# Substitutions in a minibinder against a bacterial bAvd-like domain-containing protein

The target is a bAvd-like domain-containing protein from Bacteria.

Target sequence: METLKIKAKTENMIQYAYVAFRHMPKSERFTLCADMKRSLFRILELEIRANYAREQERLAMFRDLDIELDVFRSLMRLAKDLEFLPFQKYETLSEHVAEVGRMLGGLIKRAKTGLAQ

Starting binder sequence: DEDEDKEYKKDFKRWFKWIKDFLKALKKIVKGGSDDGGDDDDDSLIALMLDLLFDDIDDVEEDDDLDVEDMKAFIATIASKLLIVIRLLARAL

The predicted pose of the binder on its target:
Amino acid sequence: METLKIKAKTENMIQYAYVAFRHMPKSERFTLCADMKRSLFRILELEIRANYAREQERLAMFRDLDIELDVFRSLMRLAKDLEFLPFQKYETLSEHVAEVGRMLGGLIKRAKTGLAQ
Amino acid sequence: DEDEDKEYKKDFKRWFKWIKDFLKALKKIVKGGSDDGGDDDDDSLIALMLDLLFDDIDDVEEDDDLDVEDMKAFIATIASKLLIVIRLLARAL
Repeated sequence: METLKIKAKTENMIQYAYVAFRHMPKSERFTLCADMKRSLFRILELEIRANYAREQERLAMFRDLDIELDVFRSLMRLAKDLEFLPFQKYETLSEHVAEVGRMLGGLIKRAKTGLAQ
Repeated sequence: DEDEDKEYKKDFKRWFKWIKDFLKALKKIVKGGSDDGGDDDDDSLIALMLDLLFDDIDDVEEDDDLDVEDMKAFIATIASKLLIVIRLLARAL
């Protein structure tokens, strides 16, 4: 239930991110933009792997996912600060990332409670 | 050096057809799994990963100004991402 919601939000985030990436300079295709795309690919991988994981392993994957969201936020900020990404695109993408992050926080909290039992 | 680069660019263009055909085959496997009424939440994310790979490939295919180092780096990047997709798809099946 909550896991289905985070997957849908992650899909929306990534679809918007790819729209936003088309506004980045061609010179960044193999540098900053590629790094951002790699980060999104890892976010997808971690969400899928967490579905097959249980207990401690699942919590570890959720924590790795949280770190990867922070990596993506840092890359987004860099792209905005260097003016490679228009501010409106940065703001909308940040809203998507924040929603995924809030949902992940709930999943982490629930996973911790389950392990304490 | 210049002859070697010309030959590599020729191989790179052939690679686009091969990789797209391979991705199309993987996409059929993902869609076939969905039709059988299995757990399709993972299938939608894997399908998205494949769509992102197609988008990356199409973007680079349009660029005639890539040097050989960019071509090599791109192939390595696609190979790495594809391996991830294949491992996830094998687990889902």

All structures and effects on binding described here are computed predictions, plausible estimates rather than measurements.

Design 1. Computationally, the binder carrying Leu88→Asn binds less favorably than the starting design, which remains the running best. In binder helix 3, Leu88 lies against target Ile48 and Arg49, whereas Asn88 reaches only Ile48. A polar amide probably covers this partly aliphatic surface less well than leucine does.

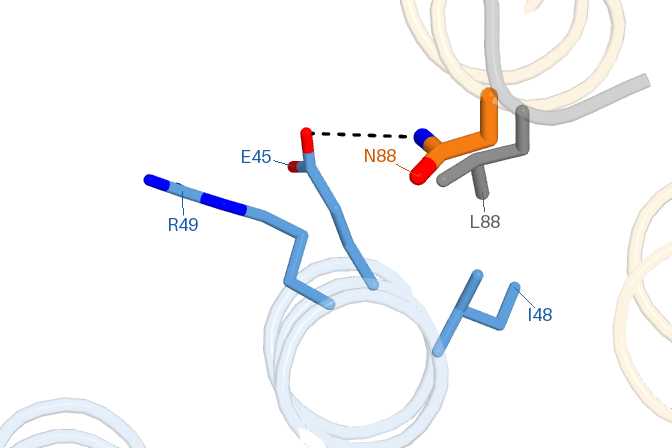
Binder Leu88→Asn, with the old side chain in gray, the new one in orange, and target Glu45, Ile48 and Arg49 in blue. Here and below, any dashes link polar atoms that lie close in one sampled model; the text counts only contacts that most of the models share.

Design 2. With Leu45→Phe and Asp59→Asn in helix 2, the binder is predicted to underperform the running best. Phe45 keeps the leucine's contacts with target Lys7, Glu11, Leu44 and Ile48, and adds Thr10 and Glu47. The uncharged Asn59 gives up a salt bridge to target Arg29. Either the lost charge pair or the bulk of the ring could be responsible.

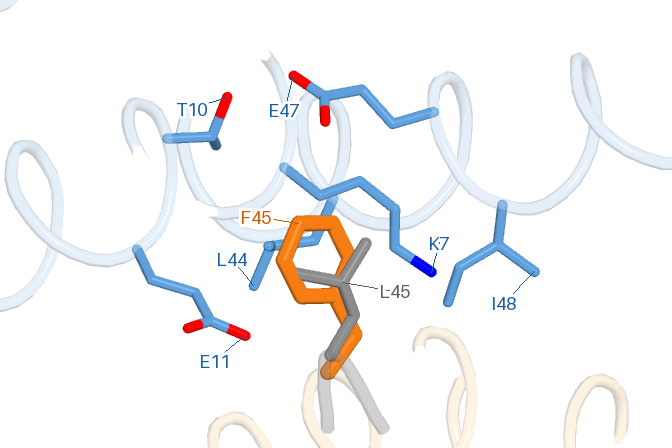
Binder Leu45→Phe among target Lys7, Thr10, Glu11, Leu44, Glu47 and Ile48.

Design 3. Introduced into this binder, Asp41→Asn, Lys81→Ile and Leu88→Arg are a large setback for predicted binding. Asn41 in helix 2 still meets target Leu4 and Lys7, and Ile81 in helix 3 still meets target Phe41. Arg88 stays on target Ile48 but leaves Arg49 and hydrogen-bonds to Tyr52. As in design 1, position 88 may prefer a hydrophobic residue, although its share of the loss is not isolated here.

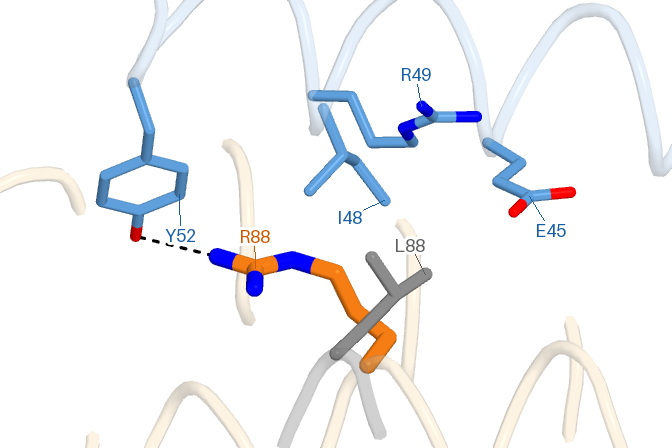
Binder Leu88→Arg beside target Glu45, Ile48, Arg49 and Tyr52.

Design 4. Introduced into helix 2 of the running best, Asp55→Glu and Asp56→Ser produce a loss in modelled binding. Originally, Asp55 rests against target Tyr18 and pairs with Arg22, while Asp56 hydrogen-bonds to target Tyr18 and pairs with Lys37. Glu55 takes over Lys37 but abandons Arg22, and Ser56 only grazes Lys37. One carboxylate apparently cannot do the work of the original pair.

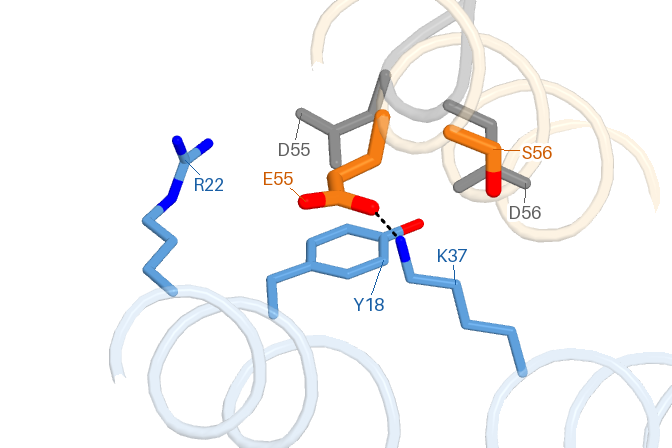
Binder Asp55→Glu and Asp56→Ser with target Tyr18, Arg22 and Lys37.

Design 5. For Leu48→Phe in helix 2, the computed verdict is a gain in binding. The ring retains the leucine's contacts with target Glu11, Ile14 and Leu44 and extends to Gln15, while binder Leu52 now meets target Phe41. Broader nonpolar coverage plausibly outweighs a lost hydrogen bond between binder Ser44 and target Glu11. This design becomes the running best.

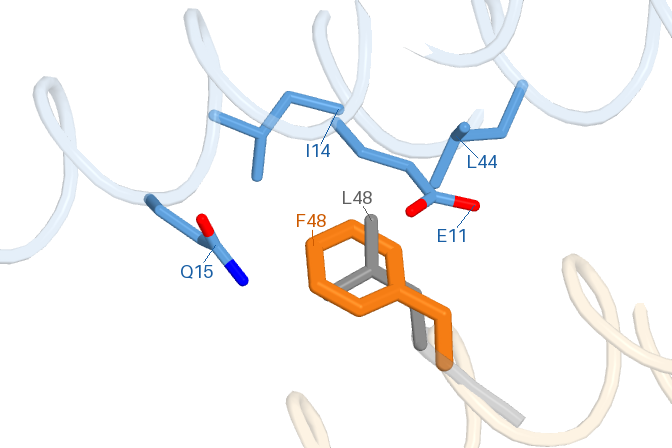
Binder Leu48→Phe with target Glu11, Ile14, Gln15 and Leu44.

Design 6. Computationally, the binder carrying Asp59→Glu binds comparably to the running best. The longer helix 2 side chain preserves the salt bridge to target Arg29 and forms another with Lys37. An extra pairing between flexible, charged groups may return little once they are ordered and partly stripped of water. Asp59 is retained.

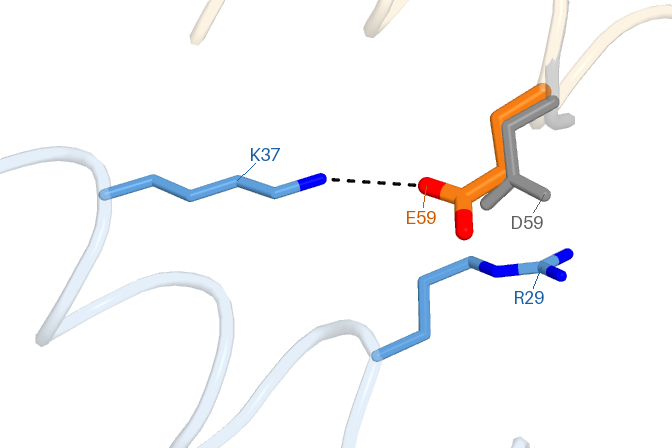
Binder Asp59→Glu with target Arg29 and Lys37.

Design 7. With Val60→Gln, Asp70→Ser and Thr77→Tyr in place, the binder is expected to bind less well than the running best. Position 60 in helix 2 trades nonpolar contact with target Phe30 for a hydrogen bond to Arg29. In helix 3, Ser70 remains against target Phe30, and Tyr77 spreads over target Ala34, Lys37 and Arg38, where threonine only brushes Ala34. Reduced coverage of the Phe30 ring is one possible cause, and none of these substitutions is kept.

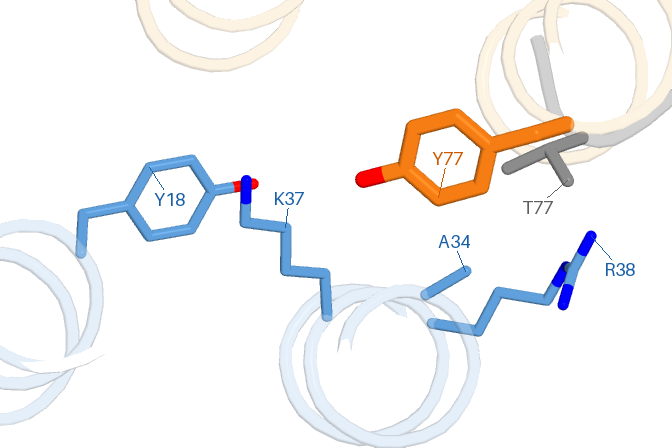
Binder Thr77→Tyr with target Tyr18, Ala34, Lys37 and Arg38.

Design 8. Made together in this binder, Leu45→Phe, Asp63→Thr and Lys81→Arg are a predicted setback for binding. Phe45 again reaches additional target residues, here Leu44 and Glu47, and Arg81 touches target Lys37 as well as Phe41. In the loop after helix 2, Thr63 replaces a salt bridge to target Arg29 with a hydrogen bond. Like design 2, this design combines Phe45 with one fewer acid beside Arg29, so the two explanations remain entangled.

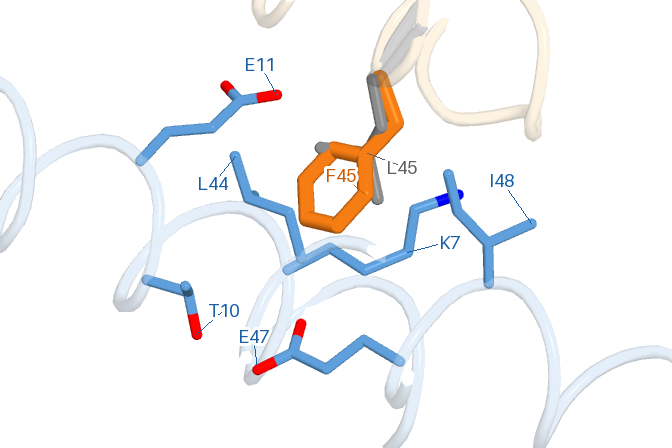
Binder Leu45→Phe with target Lys7, Thr10, Glu11, Leu44, Glu47 and Ile48.

Design 9. Introduced into the running best, Met49→Leu and Arg91→Leu produce a gain in predicted binding. Leu49 in helix 2 occupies the methionine's place against target Phe41 and Leu44 with a less flexible side chain. In helix 3, Arg91 touches target Tyr52 but holds its positive charge near target Arg49, whereas Leu91 lies against both without that repulsion. Either change may contribute, and both are carried forward.

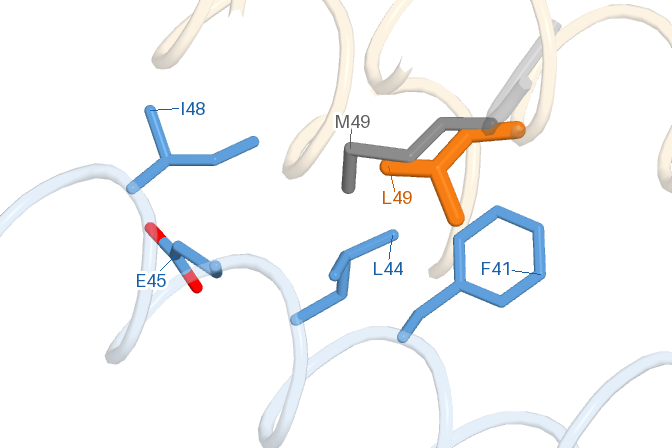
Binder Met49→Leu with target Phe41, Leu44, Glu45 and Ile48.

Design 10. For Asp42→Glu, Val60→Ala and Ile84→Asn, the computed verdict is a large loss of binding. Early in helix 2, Glu42 keeps a hydrogen bond to target Asn51 but loses the salt bridge to Lys7 and the contact with Ile48. Ala60 falls short of target Phe30. In helix 3, Asn84 leaves target Phe41 and scarcely reaches Glu45, both of which isoleucine touches. The size of the loss may reflect disturbance at three separate patches.

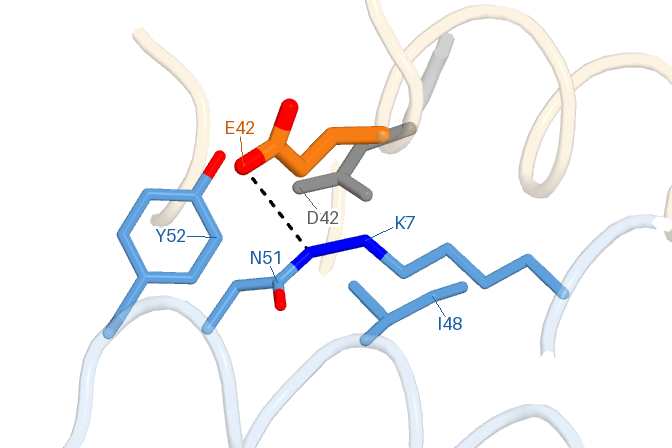
Binder Asp42→Glu with target Lys7, Ile48, Asn51 and Tyr52.

Design 11. Computationally, the binder carrying Phe12→Tyr, Lys81→Arg and Ala92→Leu binds more favorably than the running best and replaces it. Position 12 in helix 1 has no stable target contact before or after. Arg81 keeps the lysine's contacts with target Arg38 and Phe41 and hydrogen-bonds to Tyr18, although it approaches the like-charged Lys37 and binder Asp56 loses its own bond to Tyr18. Near the end of helix 3, Leu92 settles against target Tyr52, which alanine hardly reaches. Fuller packing at positions 81 and 92 is a reasonable explanation, but neither is tested alone.

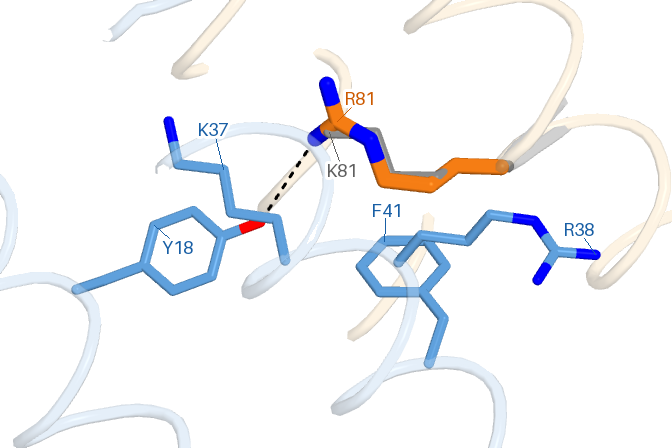
Binder Lys81→Arg with target Tyr18, Lys37, Arg38 and Phe41.

Design 12. With Asp70→Glu and Ser80→Asp in helix 3, the binder is predicted to match the running best. Either acid at position 70 lies against target Phe30. Asp80 loses the serine's hydrogen bond to target Arg38 and, despite its complementary charge, makes only marginal contact there. That hydrogen bond seems dispensable in this setting, and neither substitution is kept.

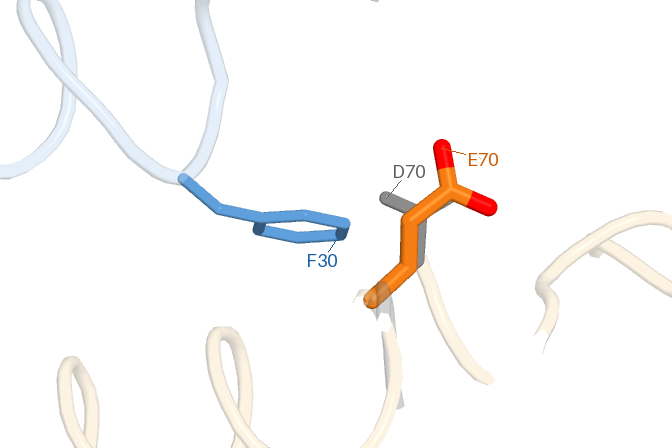
Binder Asp70→Glu beside target Phe30.

Design 13. Introduced into this binder, Leu52→Tyr is a large setback for modelled binding. In the middle of helix 2, Leu52 contacts both Tyr18 and Phe41 of the target, while tyrosine retains only Phe41. Farther away, binder Asp41 loses target Leu4, and binder Asp42 loses target Lys7 and Ile48. The larger, hydroxyl-bearing ring probably fits poorly and shifts the helix along the interface.

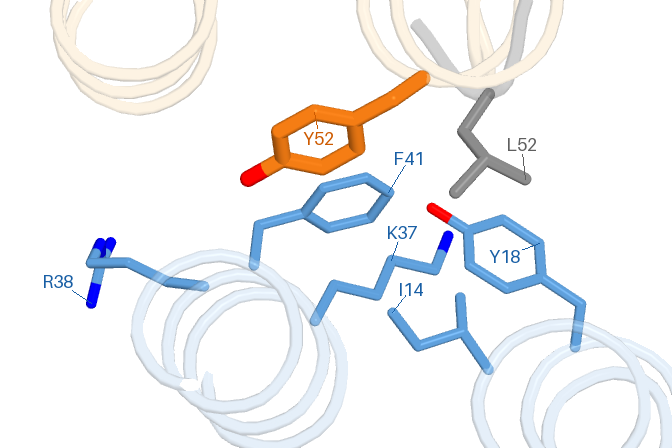
Binder Leu52→Tyr with target Ile14, Tyr18, Lys37, Arg38 and Phe41.

Design 14. Applied to the running best, Asp42→Ala, Glu61→Leu and Ser80→Asp produce a loss in predicted binding. Ala42 forfeits the salt bridge to target Lys7 and a hydrogen bond to Tyr52, while position 61 in helix 2 has no lasting target contact in either form. Asp80 now pairs with target Arg38, but binder Arg81 loses its hydrogen bond to target Tyr18. Since Asp80 is tolerated in design 12, removal of Asp42 is the likeliest cause, though an unproven one.

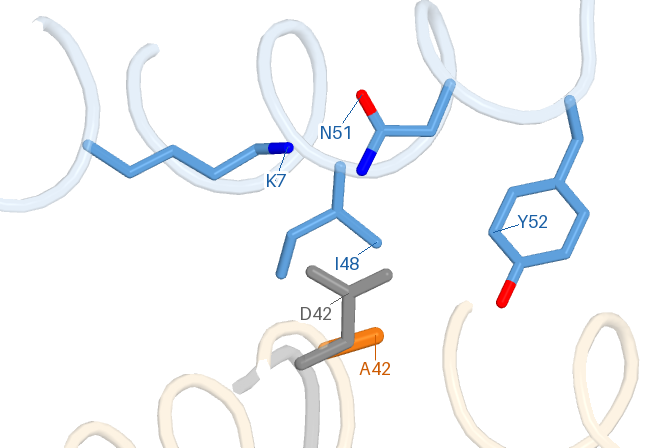
Binder Asp42→Ala with target Lys7, Ile48, Asn51 and Tyr52.

Design 15. For Leu45→Ser, Asp70→Glu and Thr77→Ala, the computed verdict on binding is neutral. Ser45 exchanges the leucine's contacts with target Lys7, Glu11, Leu44 and Ile48 for a hydrogen bond to Glu11. Glu70 stays on target Phe30, while Ala77 withdraws from that ring and only skims target Ala34. New polar contacts may offset the lost packing. The running best is unchanged.

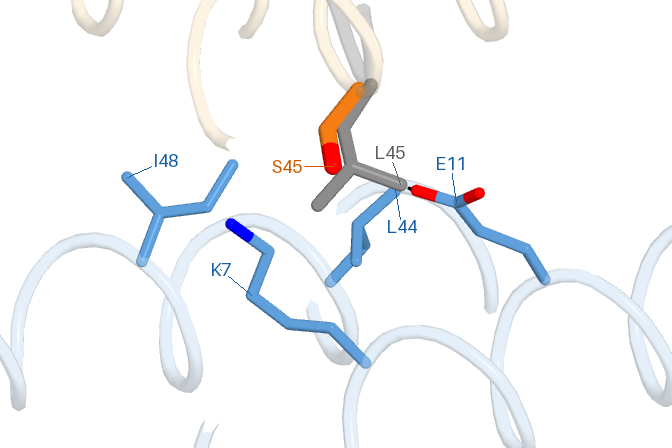
Binder Leu45→Ser with target Lys7, Glu11, Leu44 and Ile48.

Design 16. Computationally, the binder carrying Leu45→Ser alone binds about as well as the running best. Ser45 again hydrogen-bonds to target Glu11. In addition, binder Asp41 pairs with target Lys7, and binder Asp56 regains its hydrogen bond to target Tyr18. Leu45 is kept, but its extensive packing appears replaceable, perhaps because the surrounding surface mixes charged and nonpolar groups.

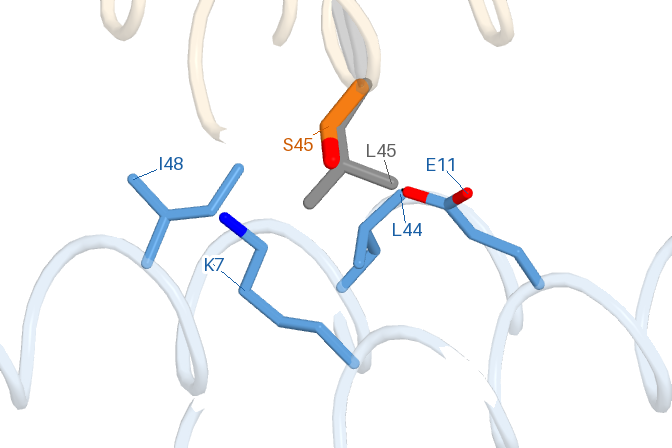
Binder Leu45→Ser facing target Lys7, Glu11, Leu44 and Ile48.

Design 17. With Asp39→His in the loop before helix 2, the binder is expected to match the running best. Asp39 has no persistent target contact, whereas His39 rests against target Tyr52 and hydrogen-bonds to it. The contacts do not explain why this brings no benefit, and the substitution is not adopted.

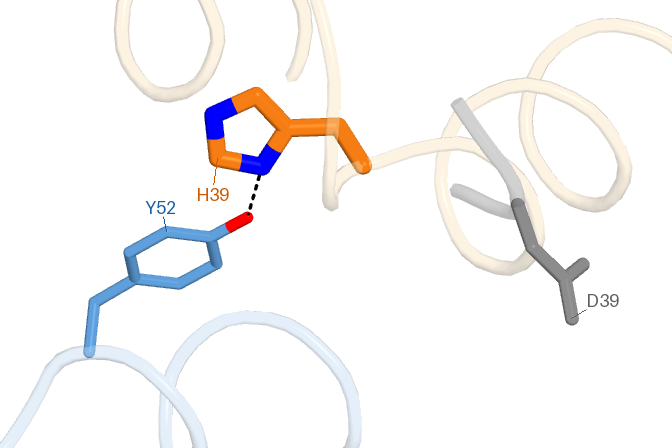
Binder Asp39→His beside target Tyr52, with the old binder laid onto the new pose.

The overall best is design 11, which carries Phe12→Tyr, Leu48→Phe, Met49→Leu, Lys81→Arg, Arg91→Leu and Ala92→Leu. It is predicted to bind far better than the starting design, and its interface is modelled with confidence.

Final binder sequence: DEDEDKEYKKDYKRWFKWIKDFLKALKKIVKGGSDDGGDDDDDSLIAFLLDLLFDDIDDVEEDDDLDVEDMKAFIATIASRLLIVIRLLALLL

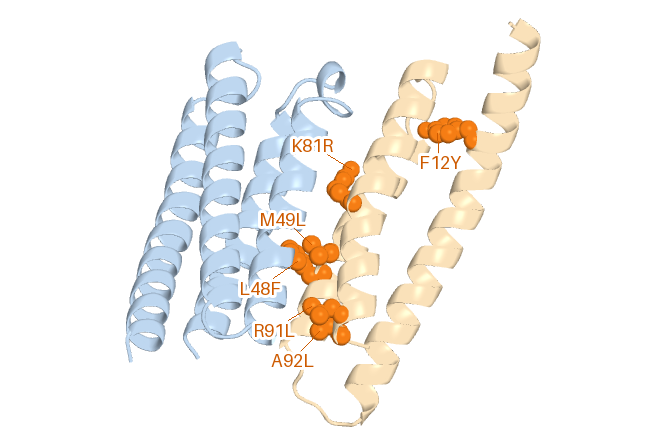
The final complex, with the target in pale blue, the binder in pale orange and the side chains that differ from the start as orange spheres.

Against this target, the predictions favor a hydrophobic face on binder helices 2 and 3. Binder Leu49, Leu52, Leu53, Ile84 and Val85 gather around target Phe41, while binder Val60, Leu66 and Phe74 help cover target Phe30. Single substitutions show that shape and polarity both matter: phenylalanine is preferred to leucine at binder position 48, but leucine is preferred to asparagine at 88 and strongly preferred to tyrosine at 52. Combined substitutions give less direct support to binder Leu91 and Leu92 against target Tyr52, to binder Leu49, and to binder Arg81 near target Tyr18.

The predictions also favor keeping acids opposite the target's basic residues, with binder Asp42 at target Lys7, binder Asp56 at target Lys37, and binder Asp59 and Asp63 near target Arg29, although these charges are only ever removed alongside other changes. Binder position 45 accepts leucine or serine, and positions 59 and 70 accept either acid. The changes to avoid are tyrosine at binder position 52, polar residues at 88 and, more tentatively, phenylalanine at 45, small or polar residues at 60, and asparagine at 84. Extra polar contacts from binder positions 39 and 59 bring no predicted gain on their own.